# Nanobody substitutions against a Rieske domain protein

The target is a Rieske 2Fe-2S domain-containing protein from Oceanospirillales. The site is an acidic surface made mostly of loops, with aromatic and aliphatic side chains among the charges.

Target sequence: MAHWHDVNVNLAPGEHTVLTLGDFSILLVNADGHVYAVENICPHDGGELDGGAIEDTTVTCPRHGACFSLKNGAVLKPPAFEDIGSFAVRSHDGRLQVYDEPKKP

Starting nanobody (VHH): QVQLVESGGGLVQAGGSLRLSCAASGSIFGINFMGWYRQAPGKQRELVAAIKSGGGTHYGDFVKGRFTISRGNAKNTVYLQMNSLSVEDTAVYYCAALQRFRTRGLTLYWGQGTQVTVSS

Predicted structure:
Amino acid sequence: MAHWHDVNVNLAPGEHTVLTLGDFSILLVNADGHVYAVENICPHDGGELDGGAIEDTTVTCPRHGACFSLKNGAVLKPPAFEDIGSFAVRSHDGRLQVYDEPKKP
Amino acid sequence: QVQLVESGGGLVQAGGSLRLSCAASGSIFGINFMGWYRQAPGKQRELVAAIKSGGGTHYGDFVKGRFTISRGNAKNTVYLQMNSLSVEDTAVYYCAALQRFRTRGLTLYWGQGTQVTVSS
Repeated sequence: MAHWHDVNVNLAPGEHTVLTLGDFSILLVNADGHVYAVENICPHDGGELDGGAIEDTTVTCPRHGACFSLKNGAVLKPPAFEDIGSFAVRSHDGRLQVYDEPKKP
Repeated sequence: QVQLVESGGGLVQAGGSLRLSCAASGSIFGINFMGWYRQAPGKQRELVAAIKSGGGTHYGDFVKGRFTISRGNAKNTVYLQMNSLSVEDTAVYYCAALQRFRTRGLTLYWGQGTQVTVSS
């Protein structure tokens, strides 16, 4: 059953971190005051997205330059051709929370 | 849980052809695509060709129409027909399968690789 999980991090604008929820590795990014959560995996080679460039609301894979939307996980640039999962993020009772099931497409 | 078995690699002269095969077995439900990647010494692994479960195909830019990926009748086997091979195509070719479950994320599985060597 899917749940909202407290994330015990203080994420200032421009900061990012990786968290594990169940079987997911999740890249959590504060992009200009909005916090986004996407799968921390590039479907092109199976490696982590963490360490890649973050500009506006996009993340670029550090190895081959595939780009993904932080908002919805959509693939934006080759060499990847599959979307990544994106996760709902909310502030609830002053706590940052992430939903542990990806958003529906 | 997904096992990938490759065949068809070997030594071939420039201008020649090879056909690679890959069969997936094990827990094969949820495979989004199967395909081929290659890696030459000192280089990064790169996509050669992929075929999605819905039939769509993707090719690396270097393929330039020379290679064709196809799927067998059982949908758990893919083939790579490689024509007009050049020395630059020499590499280890890896079968890959991307499995996605909504609640467990995605996993990219790799075969052990098969050597393709193109002699001048």

All structures here, and all verdicts on whether a substitution helps, harms or leaves binding alone, are computational predictions rather than measurements. Numbering is sequential along each chain and follows no antibody scheme.

In the starting model, the binder's CDR1 and CDR2 gather around target F81 and E82, and its framework meets target H44 and D45. CDR3 runs past target E39, I41 and P43. Each candidate is made from, and compared with, the best design so far, called the baseline.

## The target's F81 patch and the CDR3 contacts

Candidate 1 carries F33I and R104Q and ranks far lower than the starting design. Binder F33 rests against target F81 and E82, whereas binder R104 only grazes target D23 and F24. The variant cannot be placed reliably on the target. Losing an aromatic partner for target F81 is a plausible cause, although the substitutions are not tested separately.

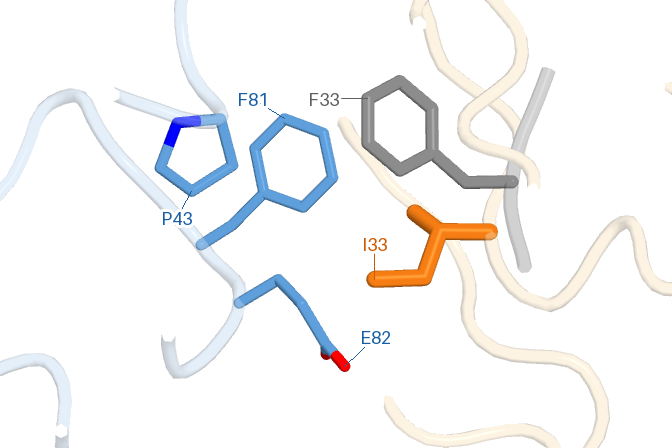
F33I beside target P43, F81 and E82, with the old side chain gray, the new one orange and target residues blue. Throughout, dashed lines are the polar contacts of just the one model drawn; some don't hold up in repeat predictions, and the text doesn't count them.

Candidate 2, K52M with L108Q, is predicted to weaken binding greatly. In CDR2, K52 lies along target F81, hydrogen-bonds to its backbone and forms a salt bridge with target E82. In CDR3, L108 covers target D45 and G46. The new contacts are uncertain, but methionine lacks the charged amine behind lysine's polar bonds, and glutamine makes a nonpolar contact surface polar.

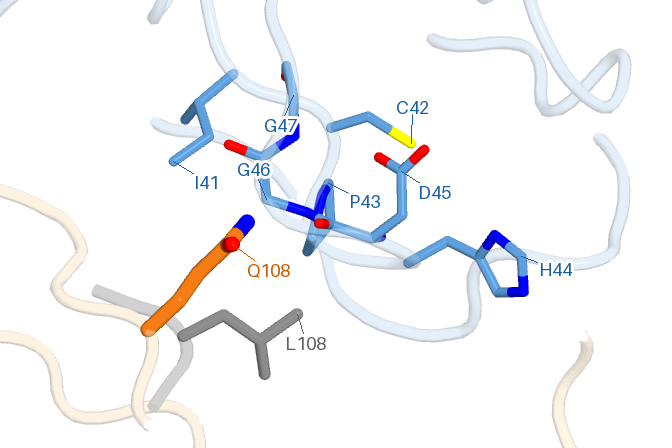
L108Q, overlaid on the earlier design's pose, with target residues I41 through G47.

The calculation strongly disfavors candidate 3, R100K with R102K. Binder R100 pairs with target E39 and hydrogen-bonds to the backbone of D83, while binder R102 pairs with target E101 and bonds to the backbone of P102. No dependable complex emerges with the lysines. Since both keep the positive charge, arginine's reach or hydrogen-bonding geometry may matter at one or both positions.

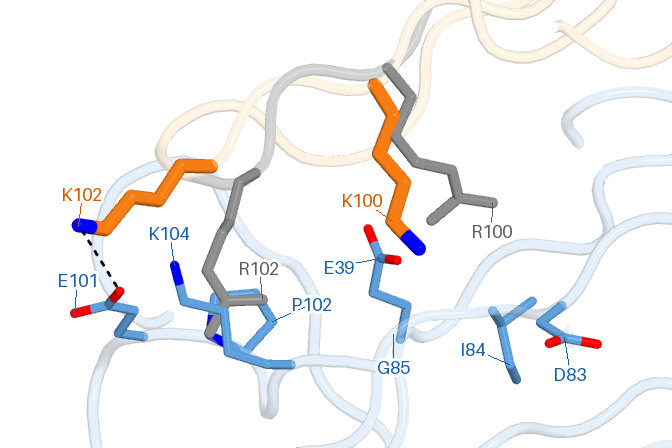
R100K and R102K near target E39, D83, E101, P102 and K104.

Candidate 4 combines L106G and L108K and is a much poorer predicted binder. Binder L106 contacts target E39 and I41, and its backbone hydrogen-bonds to E39. Glycine removes that side chain and probably loosens the loop. Lysine in place of binder L108 might seem suited to nearby target D45, but the model settles on no clear placement that would show such a pairing.

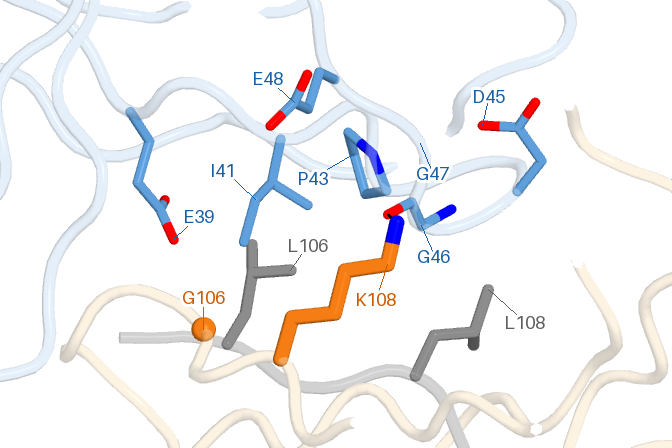
L106G and L108K with target E39, I41, P43, D45 and G46.

## CDR3 along target D23, E39 and D45

Candidate 5, G105A with T107R, is predicted to strengthen binding. Binder G105 only brushes target F24 and E39, and binder T107 has no consistent partner. The new alanine sits against target D23 and F24 and makes a backbone hydrogen bond to D23, while the arginine forms a salt bridge with that same aspartate. Binder T103 also gains contact with target E101. Added packing and charge complementarity may both contribute, and both substitutions enter the baseline.

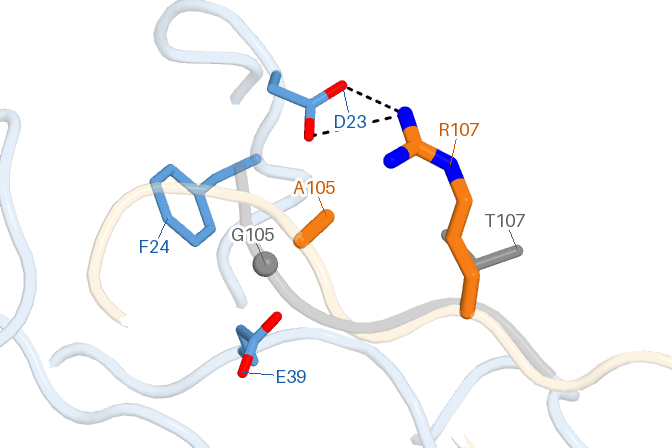
G105A and T107R beside target D23, F24 and E39.

With R102I and L108I, candidate 6 ranks lower than this baseline. Binder R102 now lies near the like charge of target K104, so a neutral replacement could relieve repulsion. Binder L108 still covers target D45 and G46, where isoleucine, which branches closer to the backbone, may fit less well. The variant's position is too uncertain to confirm either effect.

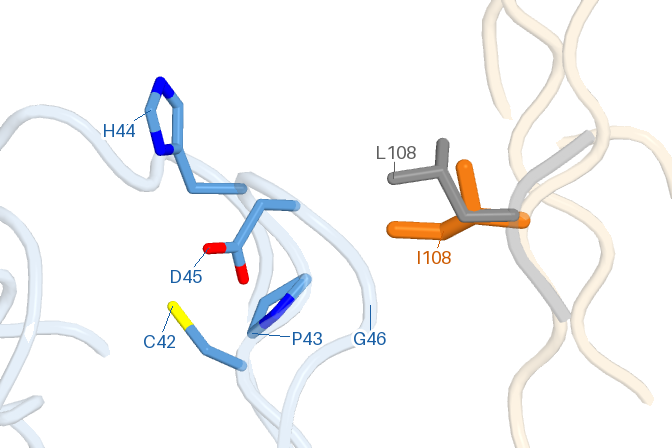
L108I next to target C42, P43, H44, D45 and G46.

Candidate 7 introduces L106F and R107D, and the modelled interface deteriorates sharply. Baseline L106 nestles against target I41 and P43 and keeps its backbone bond to target E39. A rigid phenyl ring may be too bulky there, and aspartate replaces the binder's salt-bridge partner for target D23 with a like charge. Both explanations are inferred from the baseline, since the variant has no trustworthy placement.

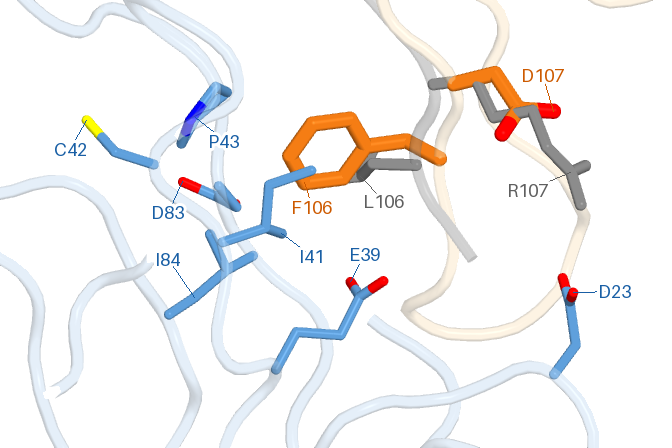
L106F and R107D, overlaid on the earlier design's pose, with target D23, E39, I41 and P43.

Candidate 8 pairs L106F with R107L and also ranks far lower, again without a well-defined complex. Leucine has no charge to repel target D23, so charge reversal is not needed for a large loss. This candidate and the previous one share the phenylalanine at binder position 106 and the removal of R107, and either could be responsible.

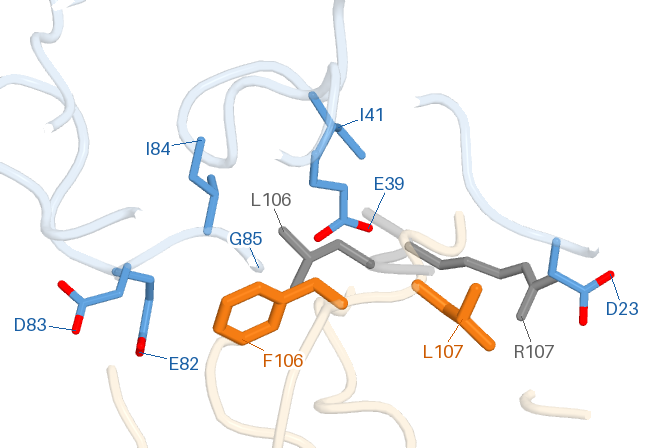
L106F and R107L near target D23, E39, I41 and I84.

R100V and R104N make candidate 9 a far poorer predicted binder. In the baseline, binder R100 hydrogen-bonds to the backbone of target D83, and binder R104 forms a salt bridge with target D23. The replacements' contacts are unresolved. Valine has no side-chain donor and asparagine no charge, so CDR3 presumably matches this acidic surface less well.

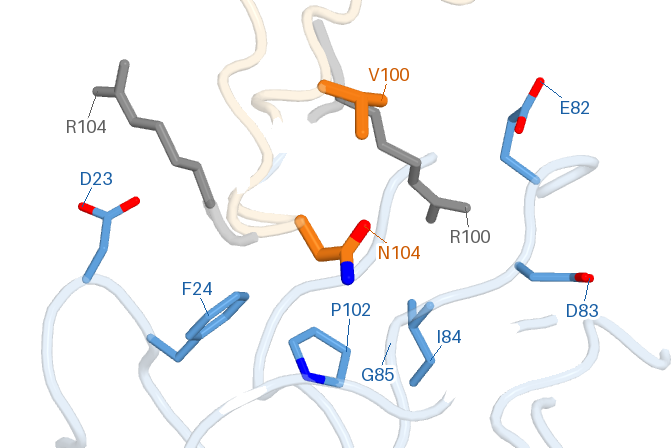
R100V and R104N, overlaid on the earlier design's pose, with target D23, F24, D83 and P102.

## The F81–E82 and D23–F24 patches of the target

Candidate 10 carries N32R and R104G and ranks far higher. In CDR1, the hydrogen bond from N32 to target E82 gives way to an arginine that lies against the glutamate and forms a salt bridge. In CDR3, G104 gives up the salt bridge to target D23 and only skims target F24, E39 and P102.

Binder F101, T103 and R107 all make new contacts with target D23, which suggests that glycine lets the loop resettle. Meanwhile, binder L47 leaves target F81, and binder K52 loses its polar bonds to target F81 and E82. The gain cannot be assigned to either substitution alone, and both are carried forward.

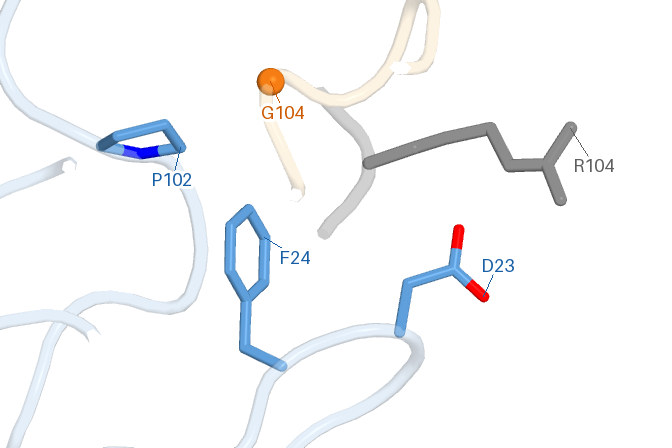
R104G beside target D23, F24 and P102.

Candidate 11, F33N with H58A, is heavily disfavored by the calculation. The rings of binder F33 in CDR1 and H58 in CDR2 both lean on target F81. Asparagine and alanine offer much less surface and probably leave that phenylalanine poorly covered, though no reliable arrangement is available to inspect.

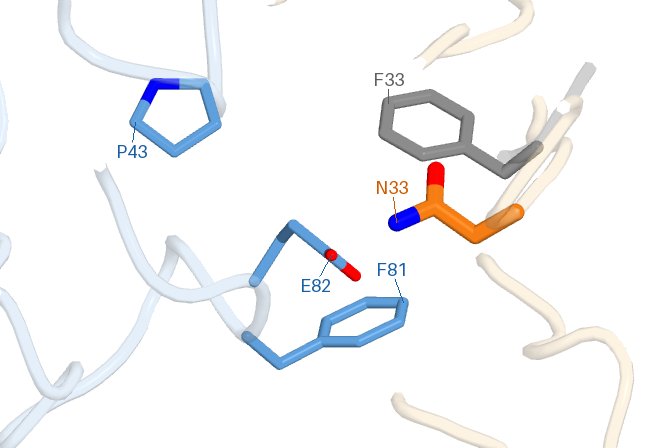
F33N with target P43, F81 and E82.

In candidate 12, F33V and T103Y are predicted to weaken binding substantially. Valine keeps the contact that binder F33 makes with target F81 and also touches E82. Tyrosine trades the threonine's hydrogen bond to target D23 for one to target K104, and lies against target E101 and K104.

Binder L47 and K52 regain interactions with target F81, but binder F101 loses its contact with target D23, and R107 its bond to that residue's backbone. The smaller side chain at position 33 or a displaced CDR3 could be costly, but the contacts alone do not explain so large a drop.

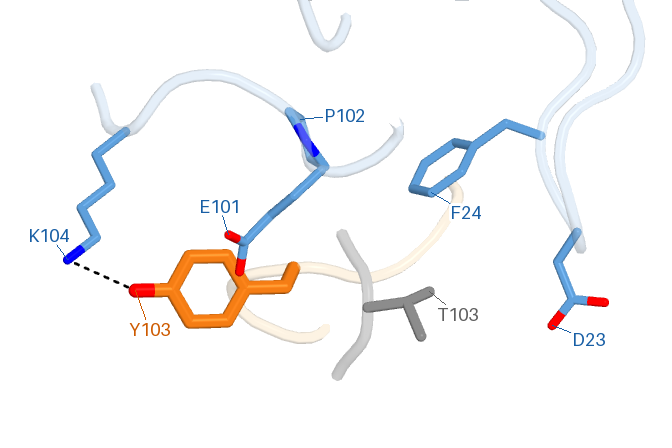
T103Y among target D23, F24, E101, P102 and K104.

Candidate 13, with L106K and R107Y, ranks far below the baseline. Binder L106 now contacts target E39, I41 and I84, and binder R107 hydrogen-bonds to the backbone of target D23. The variant finds no convincing position. Lysine would bring a charge up against the isoleucines, while tyrosine would remove a positive charge near the aspartate, and either may be unfavorable.

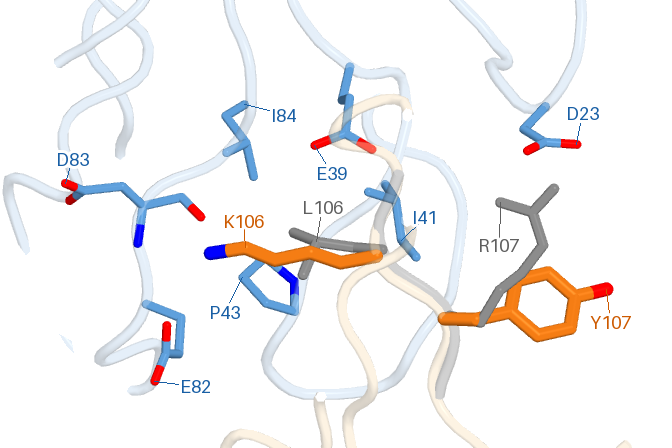
L106K and R107Y, overlaid on the earlier design's pose, with target D23, E39, I41 and I84.

With H58L and A105I in candidate 14, the modelled interface deteriorates severely, leaving the new contacts undefined. Leucine may not reproduce the flat face that binder H58 offers target F81. Binder A105 sits directly against target D23 and F24, where there may be too little room for a branched side chain.

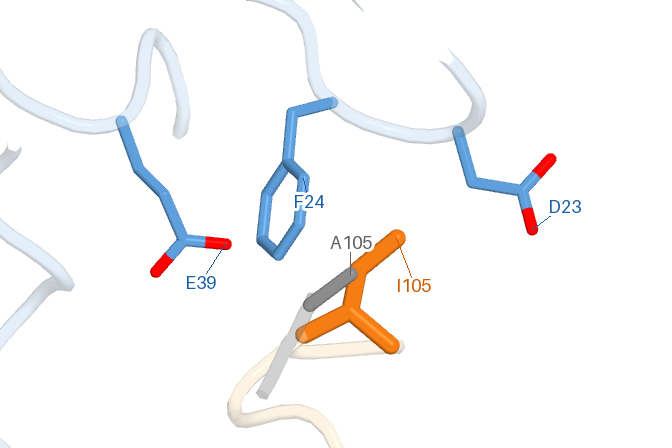
A105I beside target D23, F24 and E39.

Candidate 15 combines K52L and A105D and is a much poorer predicted binder, with no settled binding geometry. Baseline K52 only rests on target F81, but leucine still removes a positive charge from the neighborhood of target E82. Aspartate at binder position 105 would put a carboxylate beside target D23 and F24, where repulsion is likely.

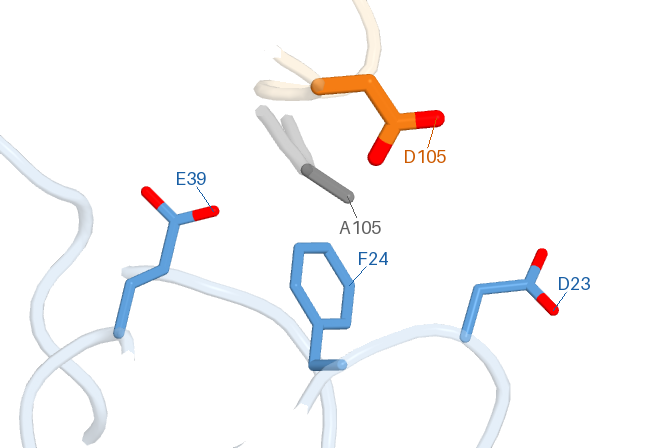
A105D near target D23, F24 and E39.

Candidate 16, G56E with T103G, is favored by the calculation. Position 56 in CDR2 has no persistent target contact as either glycine or glutamate, so contacts reveal no role for it. Binder G103 gives up the threonine's hydrogen bond to target D23 and lightly brushes target F24 and P102.

Elsewhere, binder K52 recovers its bond to the backbone of target F81 and its salt bridge with E82, while binder R32 loses its own bridge to that glutamate. Binder R100 loses its bond to target D83, and binder F101 its contact with target D23. A more flexible CDR3 may allow a better overall fit, although these mixed changes do not establish that. Both substitutions are kept.

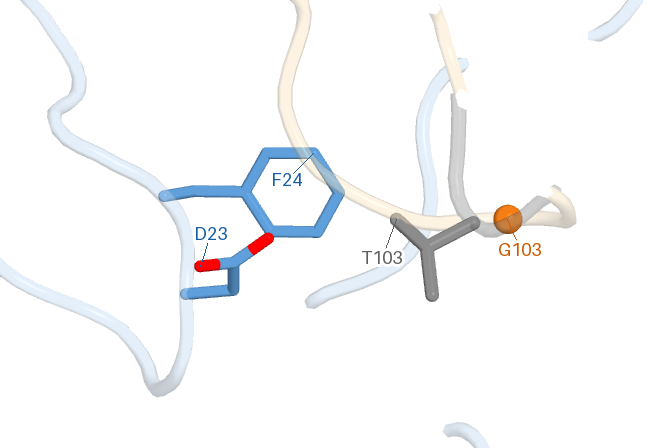
T103G beside target D23 and F24.

## The whole interface

Candidate 16 is the best design overall, carrying N32R, G56E, T103G, R104G, G105A and T107R. It ranks far higher than the start, and its interface is predicted with confidence.

Final nanobody: QVQLVESGGGLVQAGGSLRLSCAASGSIFGIRFMGWYRQAPGKQRELVAAIKSGGETHYGDFVKGRFTISRGNAKNTVYLQMNSLSVEDTAVYYCAALQRFRGGALRLYWGQGTQVTVSS

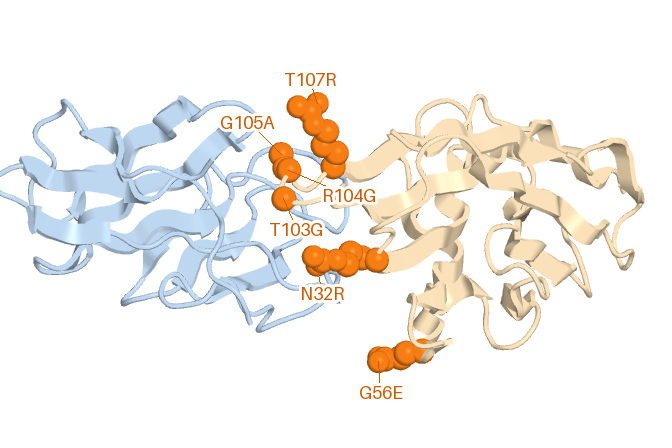
The final complex, with the target pale blue, the binder pale orange and side chains that differ from the start as orange spheres.

The predictions favor a binder that surrounds target F81 and brings positive side chains to target E82. Binder F33 and H58 supply rings, A50 a small nonpolar surface, and K52 and R32 long cationic chains. Nearby, binder L98 contacts target P43 and E82, and framework Y37 hydrogen-bonds to the backbone of target H44.

In CDR3, the favored pattern places R100 opposite target E39 and R107 opposite target D23. Leucine at binder position 106 meets target I41 and I84, and leucine at 108 covers target D45 and G46. Small residues suit the stretch beside target D23 and F24, with glycine at binder positions 103 and 104 and alanine at 105.

Because substitutions come in pairs, these preferences are inferences about individual positions. The predictions argue against removing the rings at binder positions 33 and 58, replacing K52, R100 or R107, putting bulk or negative charge at 105, and exchanging the leucines at 106 and 108, even for the other hydrophobic residues tried.